# Shaping a minibinder against a RelE/ParE family toxin

The target was a type II toxin-antitoxin system toxin of the RelE/ParE family, from Pseudomonadota. Its site was a mostly helical surface, approached by a 79-residue minibinder. All structures and binding effects described here were predicted by computation, and none was measured in a laboratory.

Target sequence: MESKHSWPVIWTPRAHAEYLSAVRYIAAERPAIAIEQGNLVRQAAGGLADYPRVGRPGRRRGTRELVVPGTPLIVVYRIQEQEARQIQIIRFLHGAQ

Starting binder sequence: NELERELAEAYIKYEENEGDDEKAEKLLKRILKLIRKLLKEADKDDDSSDSRYLKAFLKRFRREVKAALRAVIARRRRR

The two are predicted to dock like this:
């Protein structure tokens, strides 16, 4: 039912690579935490399909930032309304909030 | 903690291979085996709060991985 109203969520190759790099970095010291946080990221990013404006306005014009709950991880995205309606995840950042 | 490292590596490879159902099936099966082994190890030493937390997380993750595996198998059988 909700898929009828959902925005497609895509990851740019850069954002996907940044996400995988962040998971690998955490896993070097805390493998179980890395898996848990990666799972939380997937859940948060998936939620953008239904709530595209949940992230705060980003530092760059036209972007938004979603802090993944319970983690220091940030999904940077933009809402594309022209041509093809979609959520485009353009960067993935890890670090202290 | 070698099992946890192996699990993280398998999970990362599974994530890297989105859209490749043949690789996904293999990786998800390996992930399930690793979760089972970790749960057995947690059962041996389950008096700590850290052991109980890890066990609860692994049980939740196992359910998700089983569901993902069923979906992958179903997709492969329809092709």
């Amino acid at each position: 039912m909700e898929s009828k109203h959902s925005w497609p969520v895509i990851w740019t190759p850069r954002a996907h690579a940044e996400y995988l790099s962040a998971v690998r970095y955490i896993a070097a010291e805390r493998p179980a935490i890395a898996i848990e946080q990666g799972n939380l990221v997937r859940q948060a990013a998936g939620g953008l399909a239904d709530y595209p404006r949940v992230g705060r306005p980003g530092r760059r014009r036209g972007t938004r930032e979603l802090v993944v709950p319970g983690t220091p991880l940030i999904v940077v995205y933009r809402i594309q309304e022209q041509e093809a309606r979609q959520i485009q995840i353009i960067r993935f950042l890890h670090g202290a909030q | 903690n070698e099992l946890e490292r192996e699990l993280a590596e398998a999970y990362i490879k599974y994530e890297e291979n989105e859209g490749d159902d043949e690789k996904a099936e293999k990786l998800l099966k390996r992930i399930l085996k690793l979760i089972r082994k970790l749960l057995k190890e947690a059962d041996k030493d389950d008096d700590s709060s850290d052991s109980r937390y890890l066990k609860a997380f692994l049980k939740r993750f196992r359910r998700e991985v089983k569901a993902a595996l069923r979906a992958v198998i179903a997709r492969r059988r329809r092709r």

In the starting model, binder helix 1 ran across the target's P31, I35, V23, L20 and Y19, forming salt bridges with its R24 and R42. Helix 3 met target I35, E36 and N39. Each variant was built on the current lead, the best design up to that point, and compared with it.

## The two ends of helix 1

Computed against the starting design, E4->K/E16->D/E18->P was negative for binding. Binder E4 had rested on target P31, and E16 had lain against target L20 while pairing with R24. The loop residue E18 had only grazed target H16. The variant could not be placed reliably, so its contacts were unknown. The shorter aspartate may have fallen short of R24, but the charge reversal or the rigid proline could also have been responsible.

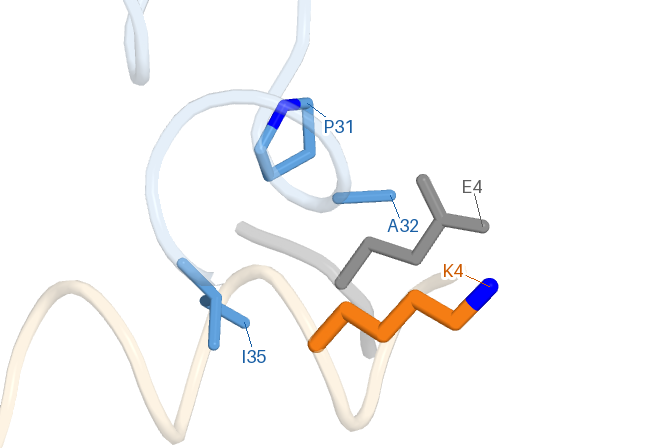
Binder substitution E4->K near target P31, A32 and I35, with the old side chain gray, the new one orange and target residues blue. Dashes in these pictures mark polar contacts in a single prediction; the discussion ignores those that don't recur across predictions.

When E4->S/A8->L was introduced, the predicted verdict for binding was impairment. Both original residues had touched target P31, and binder A8 had also met I35. No dependable binding geometry emerged. Serine offered little surface to cover the proline, and leucine may have crowded a space suited to alanine.

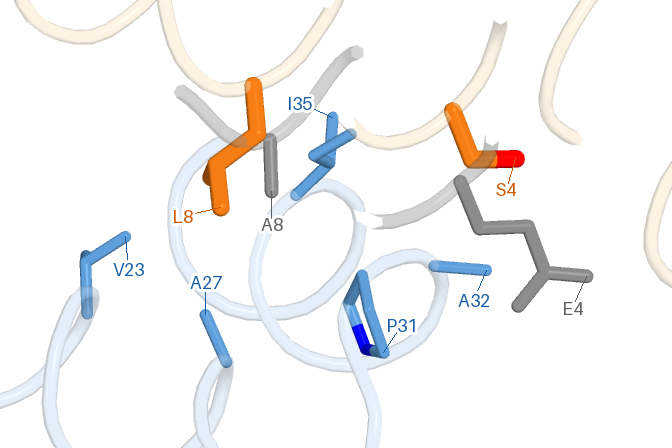
Binder E4->S/A8->L near target A27, P31, A32 and I35.

The E4->L/D21->N variant was set against the starting design, and its modelled binding was superior. Binder L4 kept the contact with target P31 and extended it to A32, plausibly because leucine suited these nonpolar residues better than glutamate did. Binder residue 21, in helix 2, had no lasting target contact in either form, while binder E15 gained a hydrogen bond to target Y19. Leucine was the likelier contributor, though it was not tested alone. This variant became the current lead.

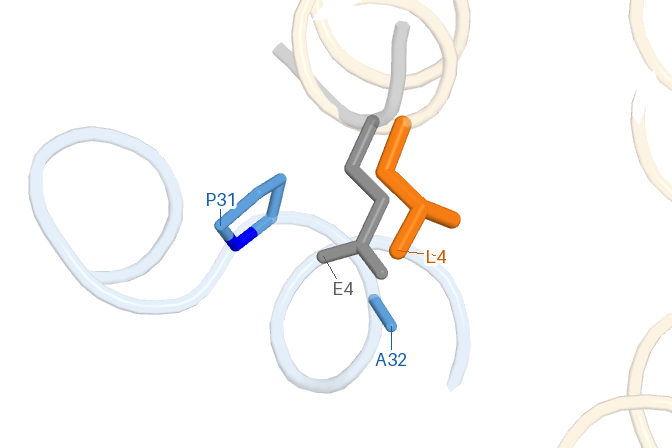
Binder E4->L beside target P31 and A32.

By prediction, E18->H probably left the binder holding the target about as tightly. In the current lead, binder E18 formed a salt bridge with target R42, whereas histidine found no stable partner. That bridge therefore seemed to contribute little, and the substitution was not kept.

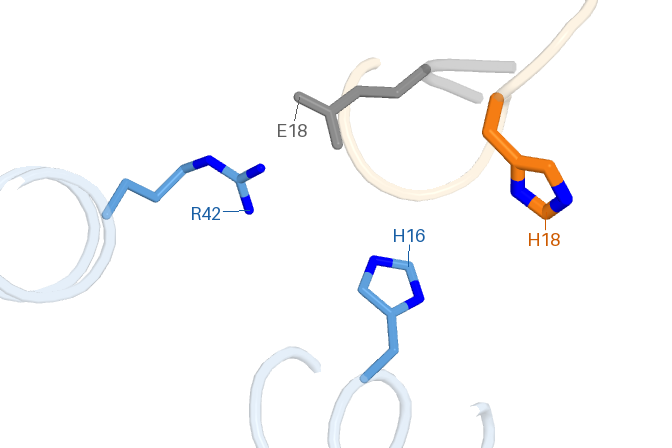
Binder E18->H near target H16 and R42.

## The central nonpolar surface and its rim

Here A8->I/E16->H sharply lowered predicted binding, leaving no trustworthy arrangement of the complex. Binder A8 had nestled against target P31 and I35, where a branched isoleucine may not have fitted. At binder position 16, histidine removed the negative charge that had paired with target R24. Either change could have explained the loss.

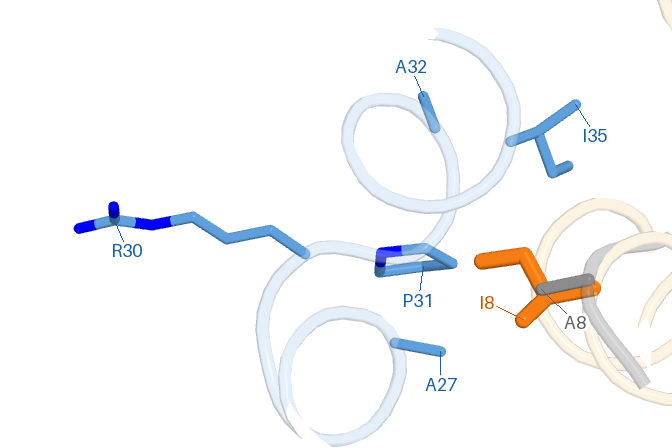
Binder A8->I, laid onto the earlier design's pose, near target A27, P31 and I35.

Computed against the current lead, I12->W/Y53->D was strongly negative for binding. Binder I12 had pressed against target V23 and R24, and Y53 in helix 3 had hydrogen-bonded to target E36. The variant's placement was uncertain. Tryptophan may have been too bulky, while aspartate would have brought a negative charge toward an acidic partner.

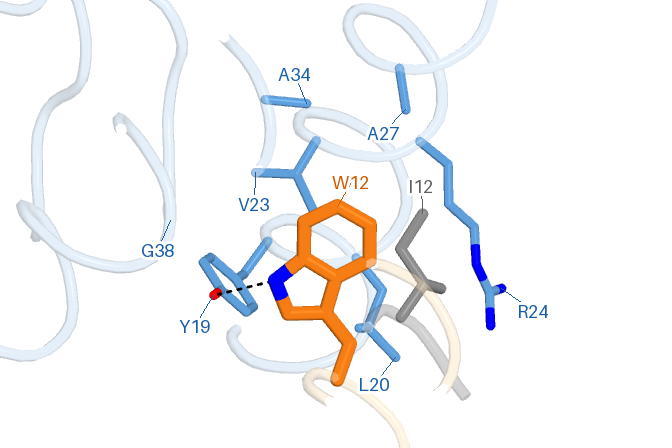
Binder I12->W near target L20, V23, R24 and A27.

With L4->Q/R5->E/F61->E, the expected verdict was severe impairment of binding. Binder L4 had covered target P31 and A32, R5 had merely brushed P31, and F61 had lain on target I35 and N39. The model settled on no convincing complex. A likely cause was the replacement of nonpolar packing with polar groups, which are costly to remove from water.

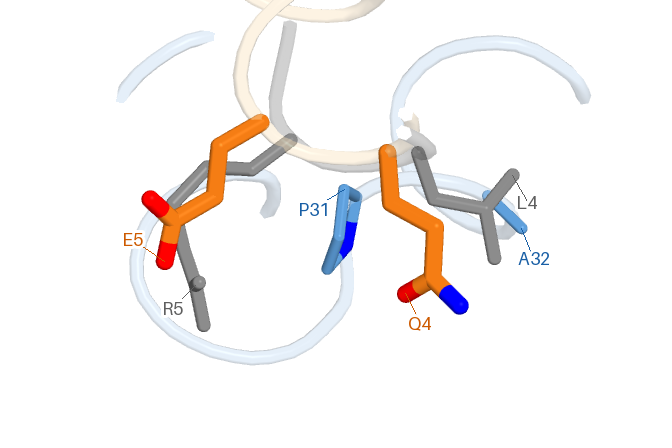
Binder L4->Q/R5->E, laid onto the earlier design's pose, beside target P31 and A32.

The I12->E/E15->D/E64->D variant was compared with the current lead, and its predicted binding was far inferior, with no reliable docking. Glutamate at binder position 12 put a charge where isoleucine had met target V23. Binder E15 had packed against and hydrogen-bonded to target Y19 while bridging to R42, a reach that aspartate might not have matched. Binder E64 had touched target N39 and Q43 only lightly. The individual effects could not be separated.

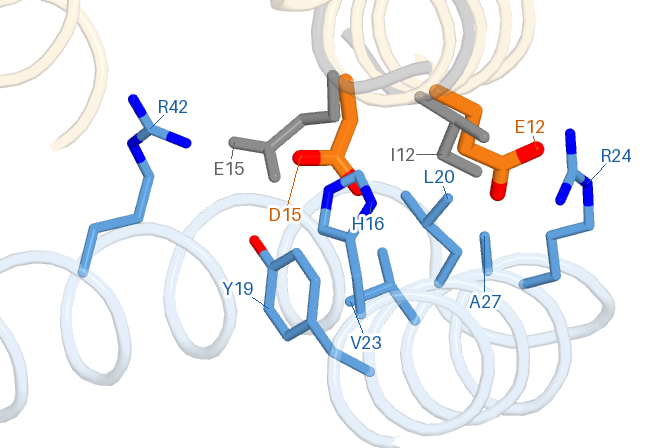
Binder I12->E/E15->D, laid onto the earlier design's pose, near target Y19, V23, R24 and R42.

In the model, E15->L/E18->H/R63->K probably left the binder gripping the target much more tightly. Binder L15 gave up the glutamate's hydrogen bond to target Y19 and its salt bridge with R42. Instead, it packed against Y19, L20, V23 and R42 and made a backbone hydrogen bond with target H16. Binder H18 now hydrogen-bonded to R42, and binder Y11 gained contacts with target V23 and N39. Binder residue 63 had no persistent contact before or after.

Because E18->H alone had been neutral, the simplest inference was that a nonpolar residue at position 15 suited this patch better than an acid, although the substitutions may have cooperated. All three passed into the current lead.

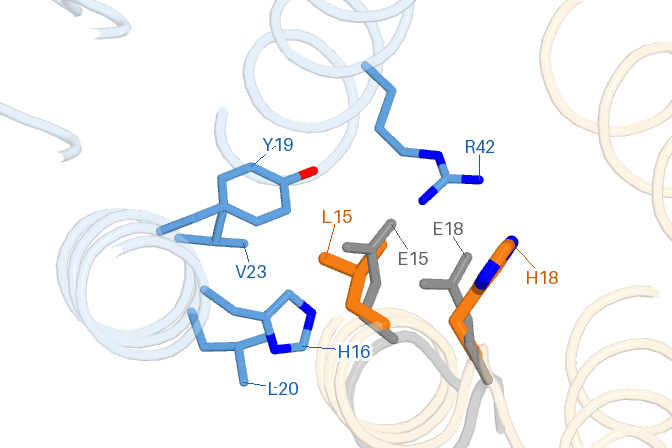
Binder E15->L/E18->H among target H16, Y19, L20, V23 and R42.

## Helix 3 and the neighboring face of helix 1

Here V65->A raised predicted binding and was carried forward. Neither valine nor alanine at this helix 3 position made steady contact with the target, so the contacts did not explain the gain. Alanine's greater preference for helices was one possible indirect cause.

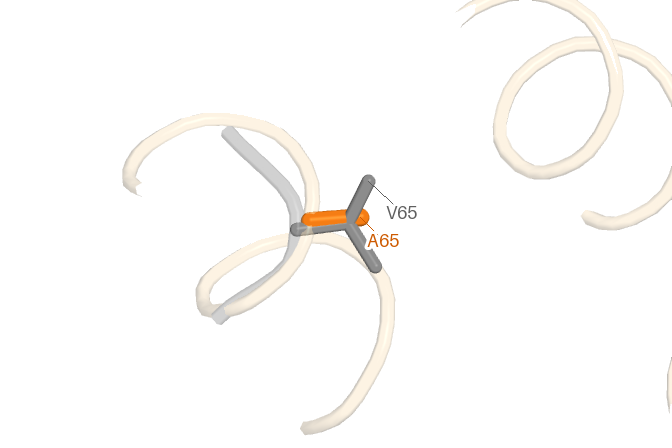
Binder V65->A, with no target residue close enough to be drawn.

Computed against the current lead, L7->Q/Y53->I/F61->K was strongly negative for binding, and the complex was poorly defined. Binder L7 and F61 had both leaned on target I35, which would now have faced a polar amide and a charged amine. Isoleucine also lacked the hydroxyl that let binder Y53 bond to target E36. The result was consistent with I35 needing nonpolar cover.

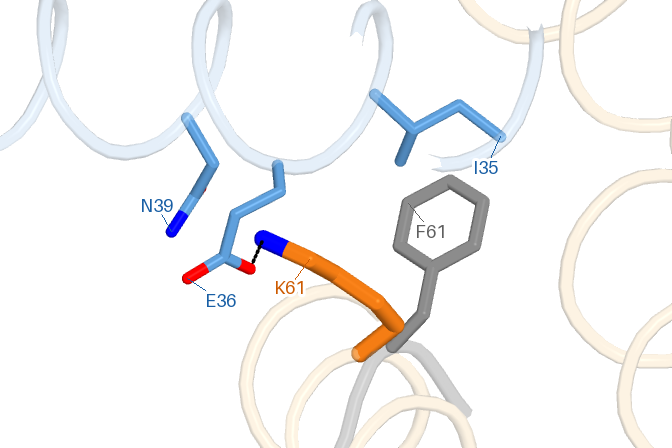
Binder F61->K near target I35, E36 and N39.

Once Y11->W/E16->L/R60->S was introduced, the predicted verdict was a large impairment of binding. Binder Y11 had fitted among target V23, I35, G38 and N39, hydrogen-bonding to N39, and tryptophan may have overfilled that space. The other substitutions removed the charges behind the salt bridges from binder E16 to target R24 and from binder R60 to target E36. Without a credible model of the complex, the cause remained open.

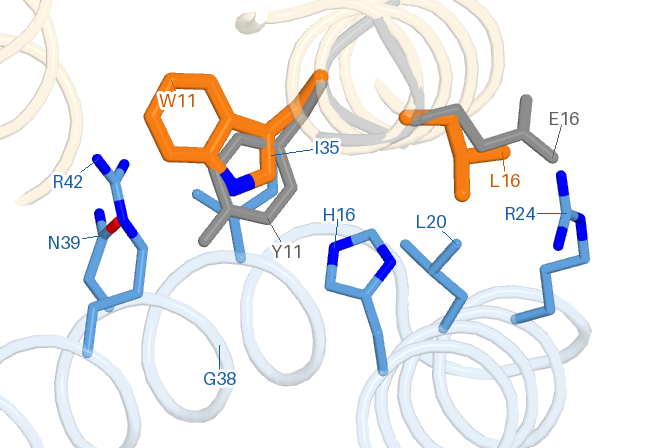
Binder Y11->W/E16->L, laid onto the earlier design's pose, near target L20, R24, I35 and N39.

## The edges of the interface

The L4->M variant was set against the current lead, and its computed binding was essentially indistinguishable. Binder L4 at this stage touched target P31, while methionine reached A32 as well. Either nonpolar side chain apparently served, and leucine was retained.

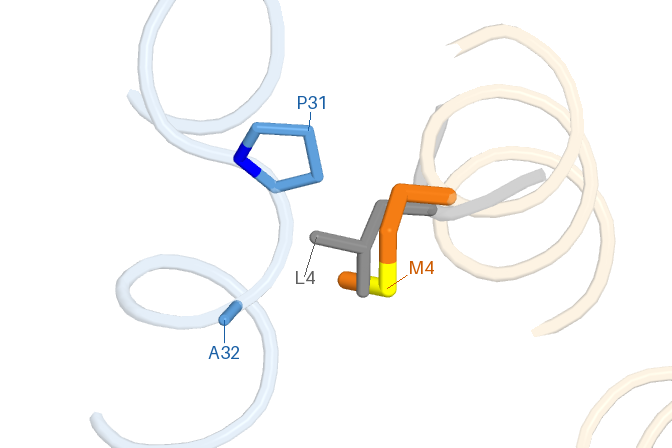
Binder L4->M beside target P31 and A32.

As modelled, G19->K probably left binding about as tight as before. This binder loop position held no regular target contact as glycine or lysine, so the added charge apparently found no partner. Glycine stayed.

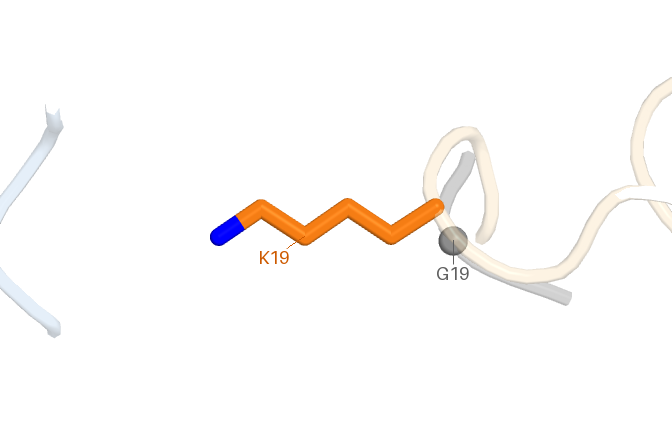
Binder G19->K, with no target residue near enough to be drawn.

## Around target I35 and N39

Here Y11->F/L15->I/E64->D raised predicted binding. Binder F11 lost the tyrosine's hydrogen bonds to target N39 but kept its packing against V23, I35, G38 and N39, suggesting that the ring mattered more than the hydroxyl. Binder I15 still met target Y19 and L20. Relative to L15 in the current lead, it exchanged R42 for V23 and showed a backbone hydrogen bond to target H16.

Binder D64 hydrogen-bonded to both N39 and Q43 of the target, where glutamate had bonded to N39 only. Binder Y14 also came to rest on target R42, and binder F61 on target N39. No substitution could be credited alone, and together they formed the new current lead. E64->D had earlier accompanied a large predicted loss, a reminder that a combination does not reveal the worth of each member.

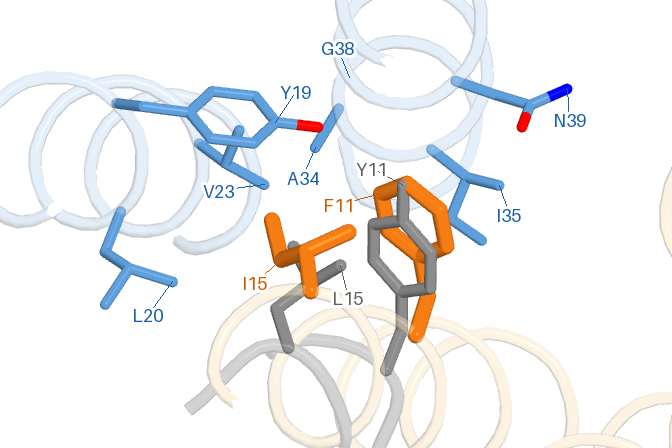
Binder Y11->F/L15->I among target Y19, L20, V23, I35, G38 and N39.

Computed against the current lead, A8->G/R60->Y was strongly negative for binding and gave no secure placement. Glycine removed the methyl group that had met target P31 and I35, and may have loosened helix 1. Tyrosine could not reproduce the salt bridge from binder R60 to target E36.

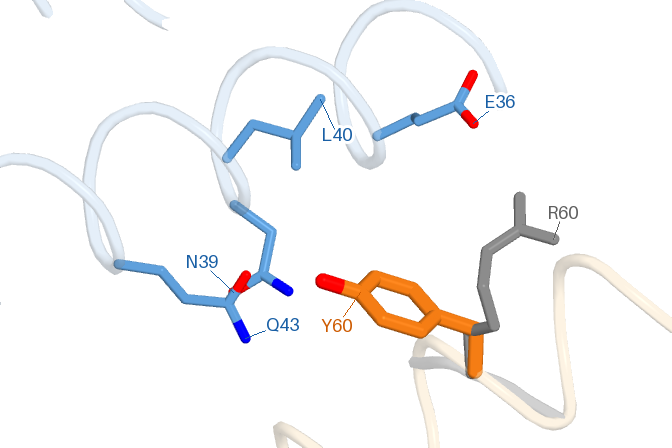
Binder R60->Y, laid onto the earlier design's pose, near target E36, N39, L40 and Q43.

When F61->L was introduced, the predicted verdict was no appreciable change in binding. Binder L61 contacted target I35 and N39 just as phenylalanine had, suggesting that nonpolar bulk sufficed without an aromatic ring. The current lead kept F61.

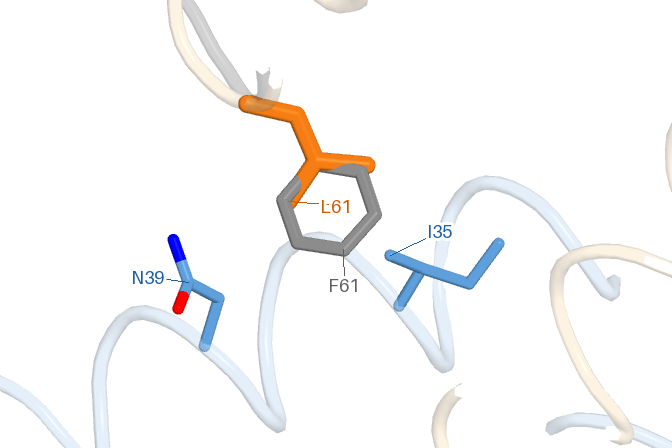
Binder F61->L against target I35 and N39.

## What the target wants from a binder

The best design carried E4->L/Y11->F/E15->I/E18->H/D21->N/R63->K/E64->D/V65->A. Its interface was modelled with confidence, and its predicted binding was far better than that of the start.

Final binder sequence: NELLRELAEAFIKYIENHGDNEKAEKLLKRILKLIRKLLKEADKDDDSSDSRYLKAFLKRFRKDAKAALRAVIARRRRR

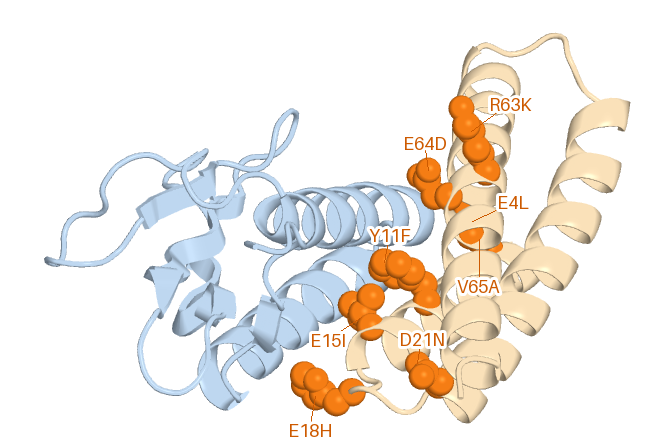
The whole final complex, with the target pale blue, the binder pale orange and side chains that differ from the start as orange spheres.

The predictions favored a nonpolar stripe along binder helix 1. It comprised leucine or methionine at position 4 over target P31 and A32, a small alanine at 8, phenylalanine at 11 against target V23 and G38, isoleucine at 12, and isoleucine or leucine at 15 against target Y19 and L20. Binder L7, F57 and either phenylalanine or leucine at 61 completed the cover over target I35.

Around this core, the favored design had complementary polar groups. Binder E16 paired with target R24, binder Y53 and R60 with target E36, binder D64 with target N39 and Q43, and binder H18 with target H16. A salt bridge to target R42 appeared dispensable.

The predictions disfavored variants that put polar or charged residues into the nonpolar core, resized binder A8, placed tryptophan at 11 or 12, or disturbed the partners of target R24 and E36. Those changes were always made in combination, so each remains a caution rather than an isolated effect.